The target is an AraC family transcriptional regulator from Streptococcus.

Target sequence: MIKEFNATVRYLESVLESEIDEREFLRISGYSVPMFSRLFSILTDMSLSEYVRLRKLTRAAMDIREGQAKIIDIALKYGYESSDSFAFAFKQFHQISPSQVRKGLPFKVLLPLQLSLTIQGGKEMDVRIEKKVGFTVAGLLRTAISNEVCPQVWEGTILMKS

Starting binder: DYEDPDLEVLSAGEPLYYDVDGERWEAISYKVRDKETGEESLVIHYRNLDNPDAPTFNLQISIPIPYSKEQIEKTLPIVLEIYRELKQ

Backbone model:
């Protein structure tokens, strides 16, 4: 799941200038675009469409800074039908216009997303440790935390695949 | 407590508590910085309070925007499903 998620994000990065091939998307992610969008929103607290839009605006600012292409050509490259719609979206995110970025003013960057998961301890690890070291008692890692009384308001959380 | 030798903890959110299958879980979000690159990210640390044999989980997300309470809760079953898949 994490590897497929990160591979899907890399695929999206590779098609910012084009259209999503839904067959390739399903092959890489294991999910349809609508299903992956739900997973993405839960894991990132951001809609997939907003993420893609801000990645396009970030790449557009980099293209403006790094080259001499006309603003309208950069807008078309990232799927905007007019320079007016592009300039509006661009300024809403970057807080400055495309021409200001060309002049060297700073712009915002949304970096490509990456997830990682680290798992520590657990009964299976402790059982394997005991089996491997027949003479050594492997200690369980215990974390003692002073607990506050907590609300019991969130129960039976729905699993994504259930 | 959450700890990673490659990451500097910049801040910690309040502990949140969830009841999953009759067991209490603690979730703490951390804003962290990579010591080599300076890049900031979010880490959610999940720990089972009732089962000392349960693993702890650290989910790292490269966007350092704090999750809402609802998103932290919804993410726990995803993490548990990933763990179940890895055990197969």

All structures and binding effects described here are computed rather than measured, so they may be mistaken.

## Round 1: Tyr67

Arginine in place of the binder's Tyr67 is predicted to stabilize the complex greatly. From its loop, the tyrosine hydrogen-bonds to the backbone of target Leu43 and Thr44 and packs against both, as well as Asp45. Arginine keeps only the bond to Leu43 and the packing on Thr44, and the binder shifts.

These contacts alone do not explain the gain, though a positive charge may suit the neighborhood of acidic Asp45. Arg67 is carried forward.

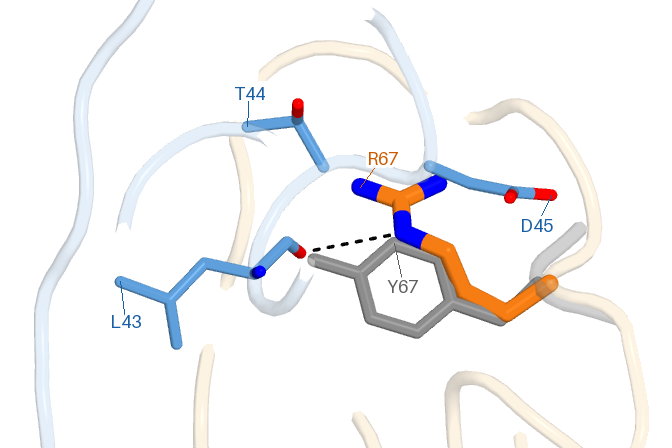
Arginine in place of Tyr67 near target Leu43, Thr44 and Asp45, with the old side chain gray, the new one orange and the target's residues blue. In every panel, a dashed line is a polar contact in that particular model; a bond that most other predictions lack is treated as absent in the text.

## Round 2: Glu39 and Glu85

With aspartate in place of Glu39 and methionine in place of Glu85, the binder is predicted to form a less stable complex. Strand residue Glu39 only grazes target Pro151, and the shorter aspartate grazes Leu111 instead. In the binder's helix, Glu85 brushes target Met1, while methionine finds no lasting partner. The binder moves, but such faint contacts offer little explanation. Neither mutation is kept.

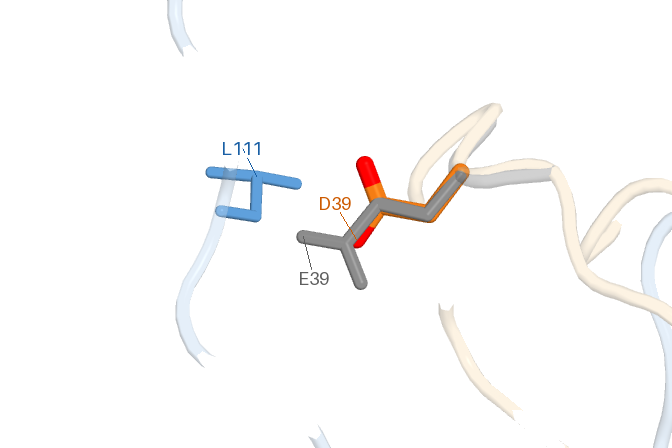
Aspartate in place of Glu39, shown with target Leu111.

## Round 3: Asp34 and Leu59

Isoleucine in place of Asp34 and serine in place of Leu59 are predicted to destabilize the complex severely. No reliable binding arrangement emerges, and both are dropped.

Asp34 has no regular contact with the target. Leu59, however, lies in the binder strand that pairs with a target strand, and it packs on target Leu117. Small, polar serine would cover that greasy side chain poorly, making it the likelier cause, although it is not tested alone.

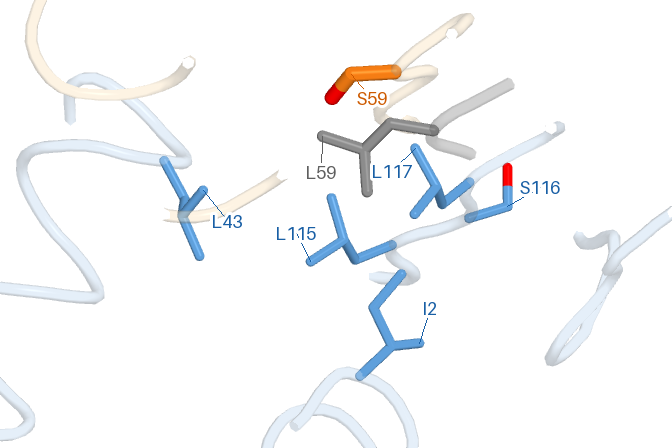
Serine in place of Leu59, with target Ile2, Leu43, Leu115, Ser116 and Leu117.

## Round 4: Thr56 and Ile61

Next come isoleucine in place of Thr56 and arginine in place of Ile61, which together are predicted to destabilize the complex sharply. The model cannot place this binder with confidence.

Both positions lie in the pairing strand. Thr56 hydrogen-bonds to the backbone of target Gln120, and Ile61 packs on target Leu115. Isoleucine lacks threonine's hydroxyl, while arginine brings a long, charged side chain to a hydrophobic contact. Either could disturb the pairing, and neither is retained.

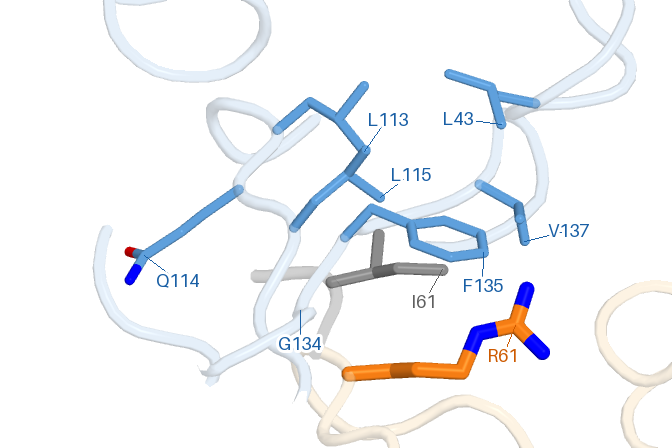
Arginine in place of Ile61, with target residues including Leu43, Leu113, Leu115 and Phe135.

## Round 5: Phe57 and Glu81

A large loss of stability is predicted for arginine in place of Phe57 combined with lysine in place of Glu81. In the pairing strand, Phe57 rests on target Ile119, whereas arginine merely skims Thr118. Helix residue Glu81 has a faint contact with target Met1 that lysine lacks.

As the binder shifts, its Pro55 gains packing on target Gly122, but its Leu59 comes away from Leu117. Weaker hydrophobic packing along the strand is a plausible cause, and the pair is discarded.

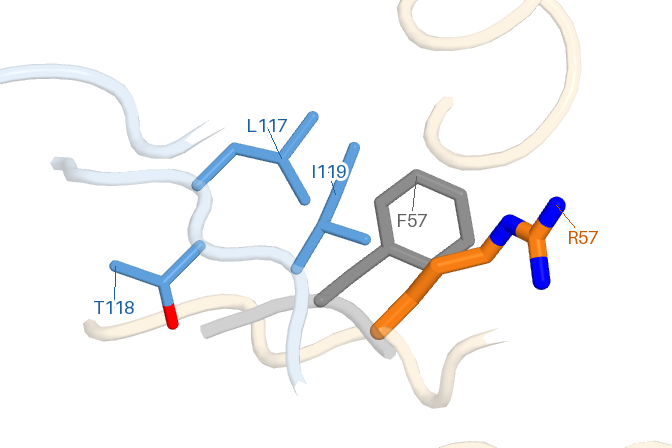
Arginine in place of Phe57 beside target Leu117, Thr118 and Ile119.

## Round 6: Asp53 and Gln71

Lysine in place of Asp53, together with leucine in place of Gln71, is predicted to leave the complex far less stable. Either side chain at loop position 53 only brushes target Gly122 and Lys123. Helix residue Gln71 packs on and hydrogen-bonds to target Asp45. Leucine cannot make that bond and packs on Leu43 instead.

The binder repositions, bringing its Leu86 onto target Met125, but its Arg67 loses packing on Thr44 and its Ile78 leaves Leu39 and Ile42. Position 71 may need a polar group, though the two effects cannot be separated. Both mutations are set aside.

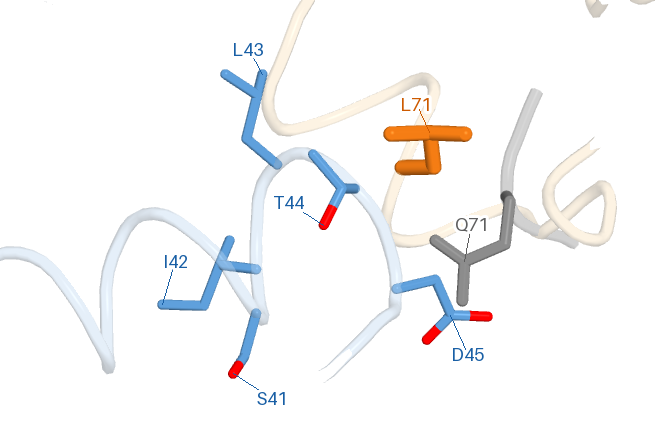
Leucine in place of Gln71, with the target stretch from Ser41 to Asp45.

## Round 7: Tyr83 and Leu86

Glutamate in place of Tyr83 and alanine in place of Leu86 leave the predicted stability about the same. Near the end of the binder's helix, Tyr83 packs on target Ile119 and Met125. Glutamate keeps the Ile119 contact but puts its negative charge near target Glu124. Leu86 hardly reaches Ile119, while alanine packs on Ile129 as the binder shifts, and binder Ile63 picks up target Tyr51.

Gains and losses may cancel. The best design so far remains the one from round 1.

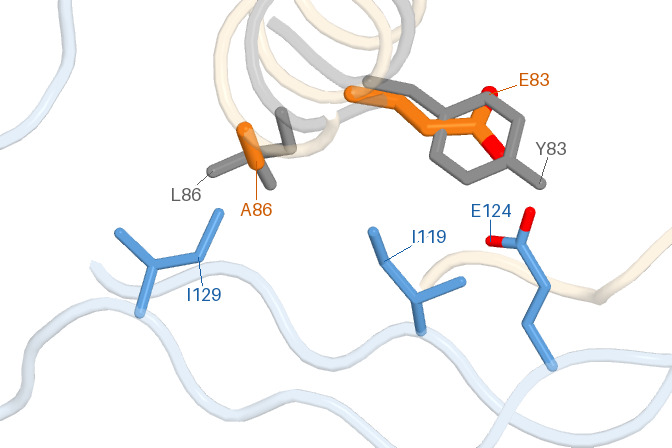
Glutamate in place of Tyr83 and alanine in place of Leu86, with target Ile119, Glu124 and Ile129.

## Round 8: Phe57 and Ile65

This round puts asparagine in place of Phe57 and phenylalanine in place of Ile65, and it is predicted to destabilize the complex heavily. The binder has no dependable docked position.

Asparagine removes the ring that packs on target Ile119, echoing the polar replacement in round 5. Loop residue Ile65 packs on target Trp154, where a bulkier phenylalanine might fit badly. Either could be responsible, and neither goes forward.

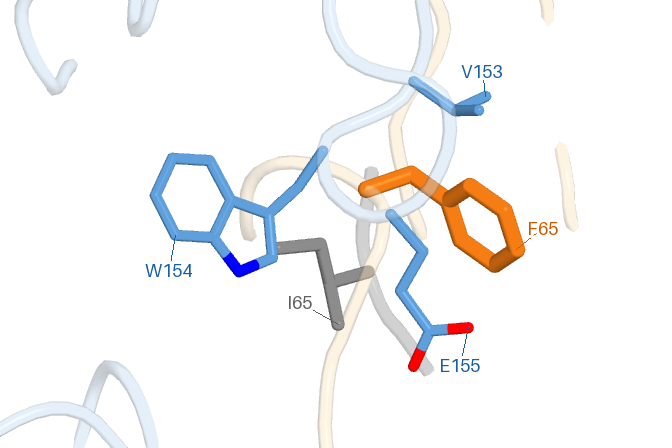
Phenylalanine in place of Ile65, overlaid on the earlier pose beside target Val153, Trp154 and Glu155.

## Round 9: Ser62 and Tyr83

The complex is predicted to be much less stable with glutamine in place of Ser62 and leucine in place of Tyr83. No convincing bound structure is found, and both are dropped.

Just past the pairing strand, Ser62 hydrogen-bonds to the backbone of target Pro112 and Gln114 and packs on Gln114. Glutamine may be too long for that close approach. Leucine could alter the packing on target Ile119 and Met125, but round 7 suggests that tyrosine is not essential there, so suspicion leans toward position 62.

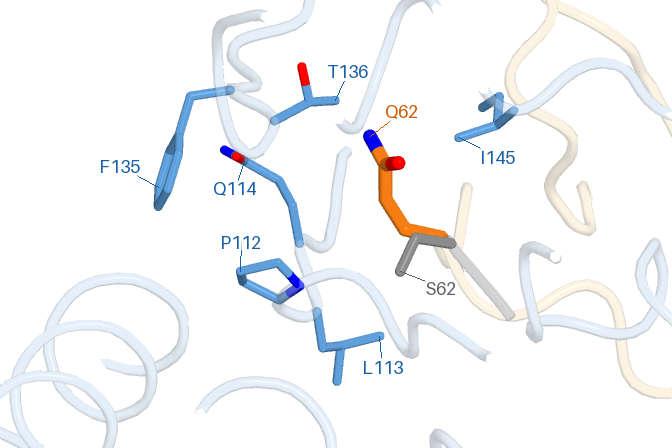
Glutamine in place of Ser62, with target residues including Pro112, Leu113 and Gln114.

## Round 10: Asn58 and Gln71

Aspartate in place of Asn58 and asparagine in place of Gln71 are predicted to stabilize the complex. Position 58 keeps its backbone hydrogen bond with target Thr118. Asn71 preserves glutamine's bond and packing with target Asp45, while adding a hydrogen bond to the Ser41 backbone and packing on Ile42.

The binder shifts, and its Arg67 now bonds to the backbone of target Ile42 and packs on Leu43. Binder Ile63 meets target Tyr51, though Ile78 loses Ile42. The shorter amide may let the binder settle better here, but the credit belongs to the pair. Both join Arg67 in the best design so far.

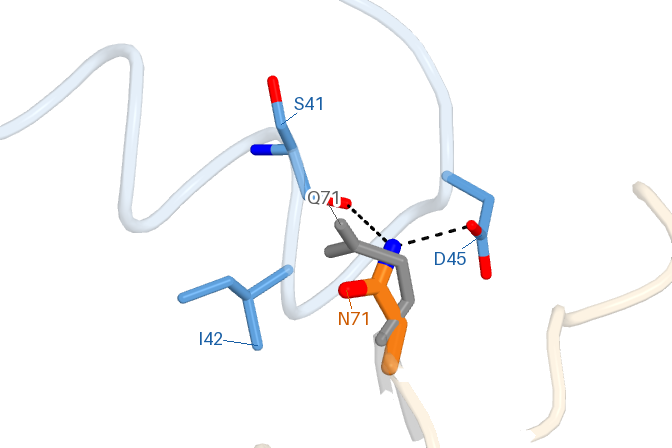
Asparagine in place of Gln71 beside target Ser41, Ile42 and Asp45.

## Round 11: Ile61 and Arg67

Leucine in place of Ile61 with glycine in place of Arg67 is predicted to destabilize the complex drastically, leaving no trustworthy pose.

By now Arg67 bonds to the backbone of target Ile42 and Leu43, packs along Leu43 to Asp45, and forms a salt bridge with Asp45. Glycine has no side chain to do this work. Leucine is a milder change, though its different branching could upset packing on target Leu115. Neither is adopted.

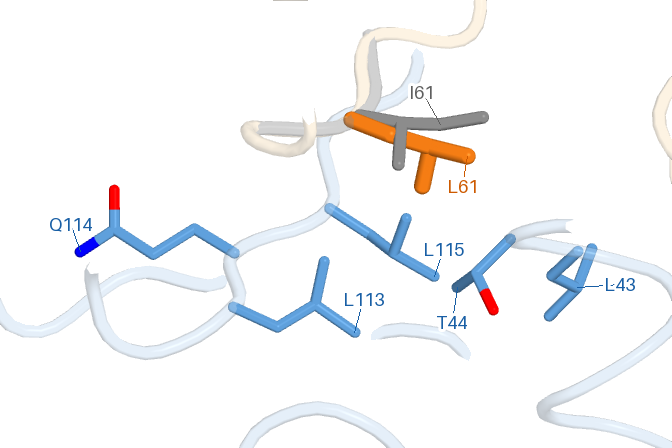
Leucine in place of Ile61, overlaid on the earlier pose with target Leu43, Thr44 and Leu113 to Leu115.

## Round 12: Gly38 and Asp58

With methionine in place of Gly38 and serine in place of Asp58, the complex is predicted to become more stable. Strand position 38 has no consistent target contact before or after, and Ser58 keeps the backbone bond to target Thr118.

The differences appear elsewhere. Binder Asp6 and Glu39 gain salt bridges with target Arg128 and Lys132, respectively, and binder Pro55 packs on Gly122. Meanwhile, binder Phe57 loses target Leu117 and Ile63 loses Met46. The effect may be indirect, since the mutated residues' own contacts do not account for it. Both mutations are carried forward.

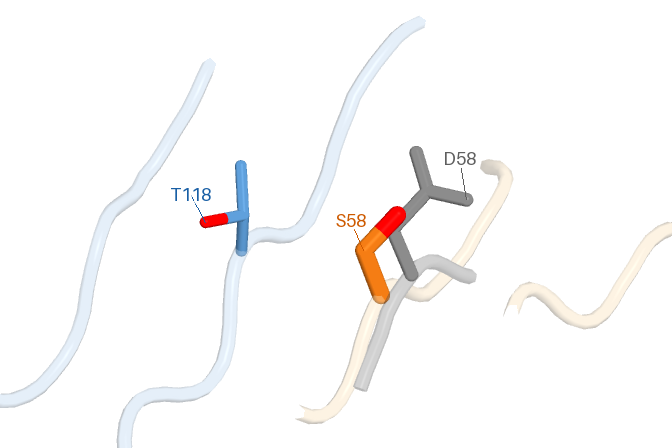
Serine in place of Asp58 beside target Thr118.

## Round 13: Arg67

Glutamate in place of Arg67, on its own, is predicted to destabilize the complex greatly, and the binder's placement becomes uncertain. Glutamate cannot donate arginine's hydrogen bonds to the backbone of target Ile42 and Leu43, and it would probably repel Asp45, arginine's salt-bridge partner. Arg67 stays.

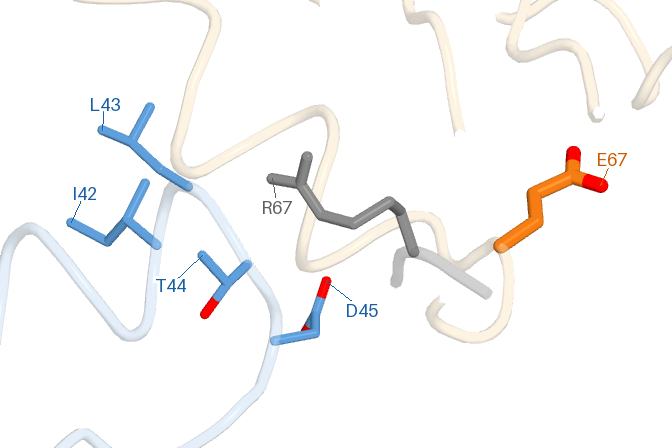
Glutamate in place of Arg67, overlaid on the earlier pose beside target Ile42 to Asp45.

## Round 14: Arg67 and Asn71

Pairing glutamine in place of Arg67 with lysine in place of Asn71 brings a steep drop in predicted stability. Gln67 makes no lasting target contact. Lys71 takes over much of arginine's role, bonding to the backbone of target Ile42 and Leu43, packing on Leu43 and forming a salt bridge with Asp45, but asparagine's bond to Ser41 is gone.

The binder shifts, its Glu39 and Gln60 lose target Lys132, and its Pro55 leaves Gly122. One lysine apparently cannot replace the arginine and asparagine together, so both remain.

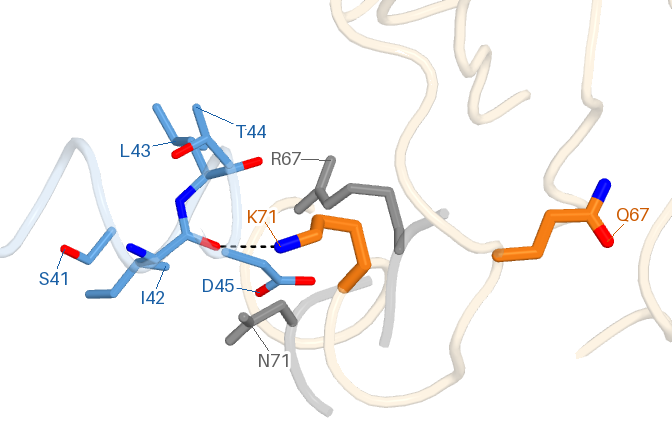
Lysine in place of Asn71 and glutamine in place of Arg67, with target Ser41 to Asp45.

## Round 15: Arg67 and Ile78

Glutamate in place of Arg67, now with valine in place of Ile78, is predicted to destabilize the complex substantially. Glu67 holds none of arginine's contacts. In the helix, Ile78 packs on target Leu39, whereas the smaller valine packs on Met1. Binder Gln60 and Ser62 also lose target Lys132, and Pro64 loses Gly156.

Glutamate alone causes a large predicted loss in round 13, so valine's contribution is unclear. Neither is kept.

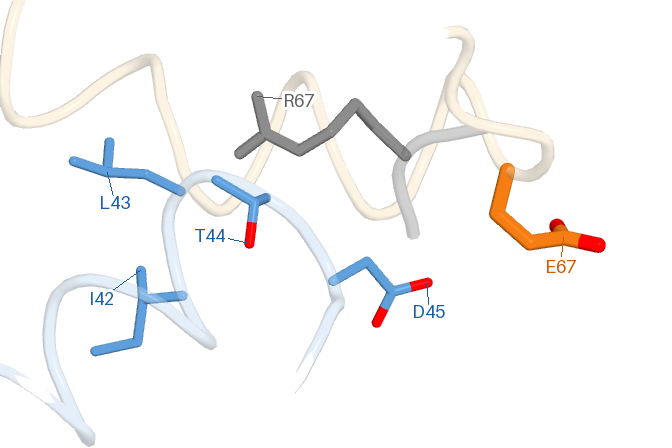
Glutamate in place of Arg67 near target Ile42, Leu43, Thr44 and Asp45.

## The overall best design

The best design comes from round 12 and carries Met38, Ser58, Arg67 and Asn71. It is predicted to form a far more stable complex than the starting binder, with a confidently modelled interface.

Final binder: DYEDPDLEVLSAGEPLYYDVDGERWEAISYKVRDKETMEESLVIHYRNLDNPDAPTFSLQISIPIPRSKENIEKTLPIVLEIYRELKQ

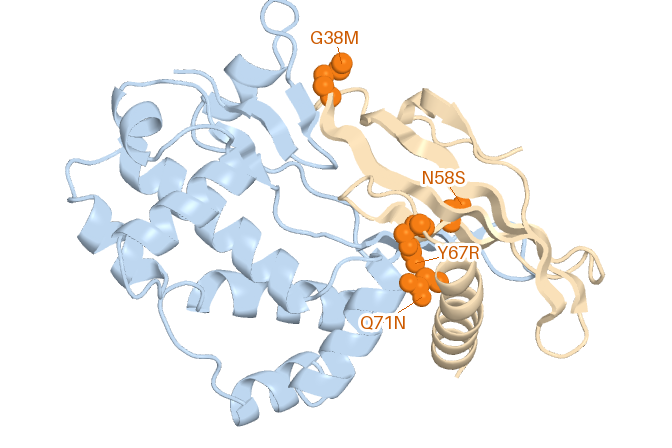
The whole final complex, with the target pale blue, the binder pale orange and the side chains that differ from the start as orange spheres.

## What this target wants

The predictions favor a binder strand whose positions 56, 58, 60 and adjoining 62 pair through the backbone with target Gln120, Thr118, Ser116 and Gln114. Between them, hydrophobic Phe57, Leu59 and Ile61 cover target Ile119, Leu117 and Leu115. Polar or charged replacements at these hydrophobic sites are best avoided, as is a longer side chain at 62, though each is tested only alongside another mutation. Position 58 accepts asparagine, aspartate or serine.

Around target Ser41 to Asp45, the predictions favor hydrogen-bond donors: a long, positive arginine at binder position 67 and a short, polar asparagine at 71. The clearest thing to avoid is a negative charge at 67.

The binder's helix adds hydrophobic packing, with Ile78 on target Leu39, Val79 on Leu117, and Ile82 on Met1, Ile2 and Leu117. At the edges, the modelled complex pairs acidic binder residues Asp4 and Asp6 with target Arg128, and Glu39 with Lys132.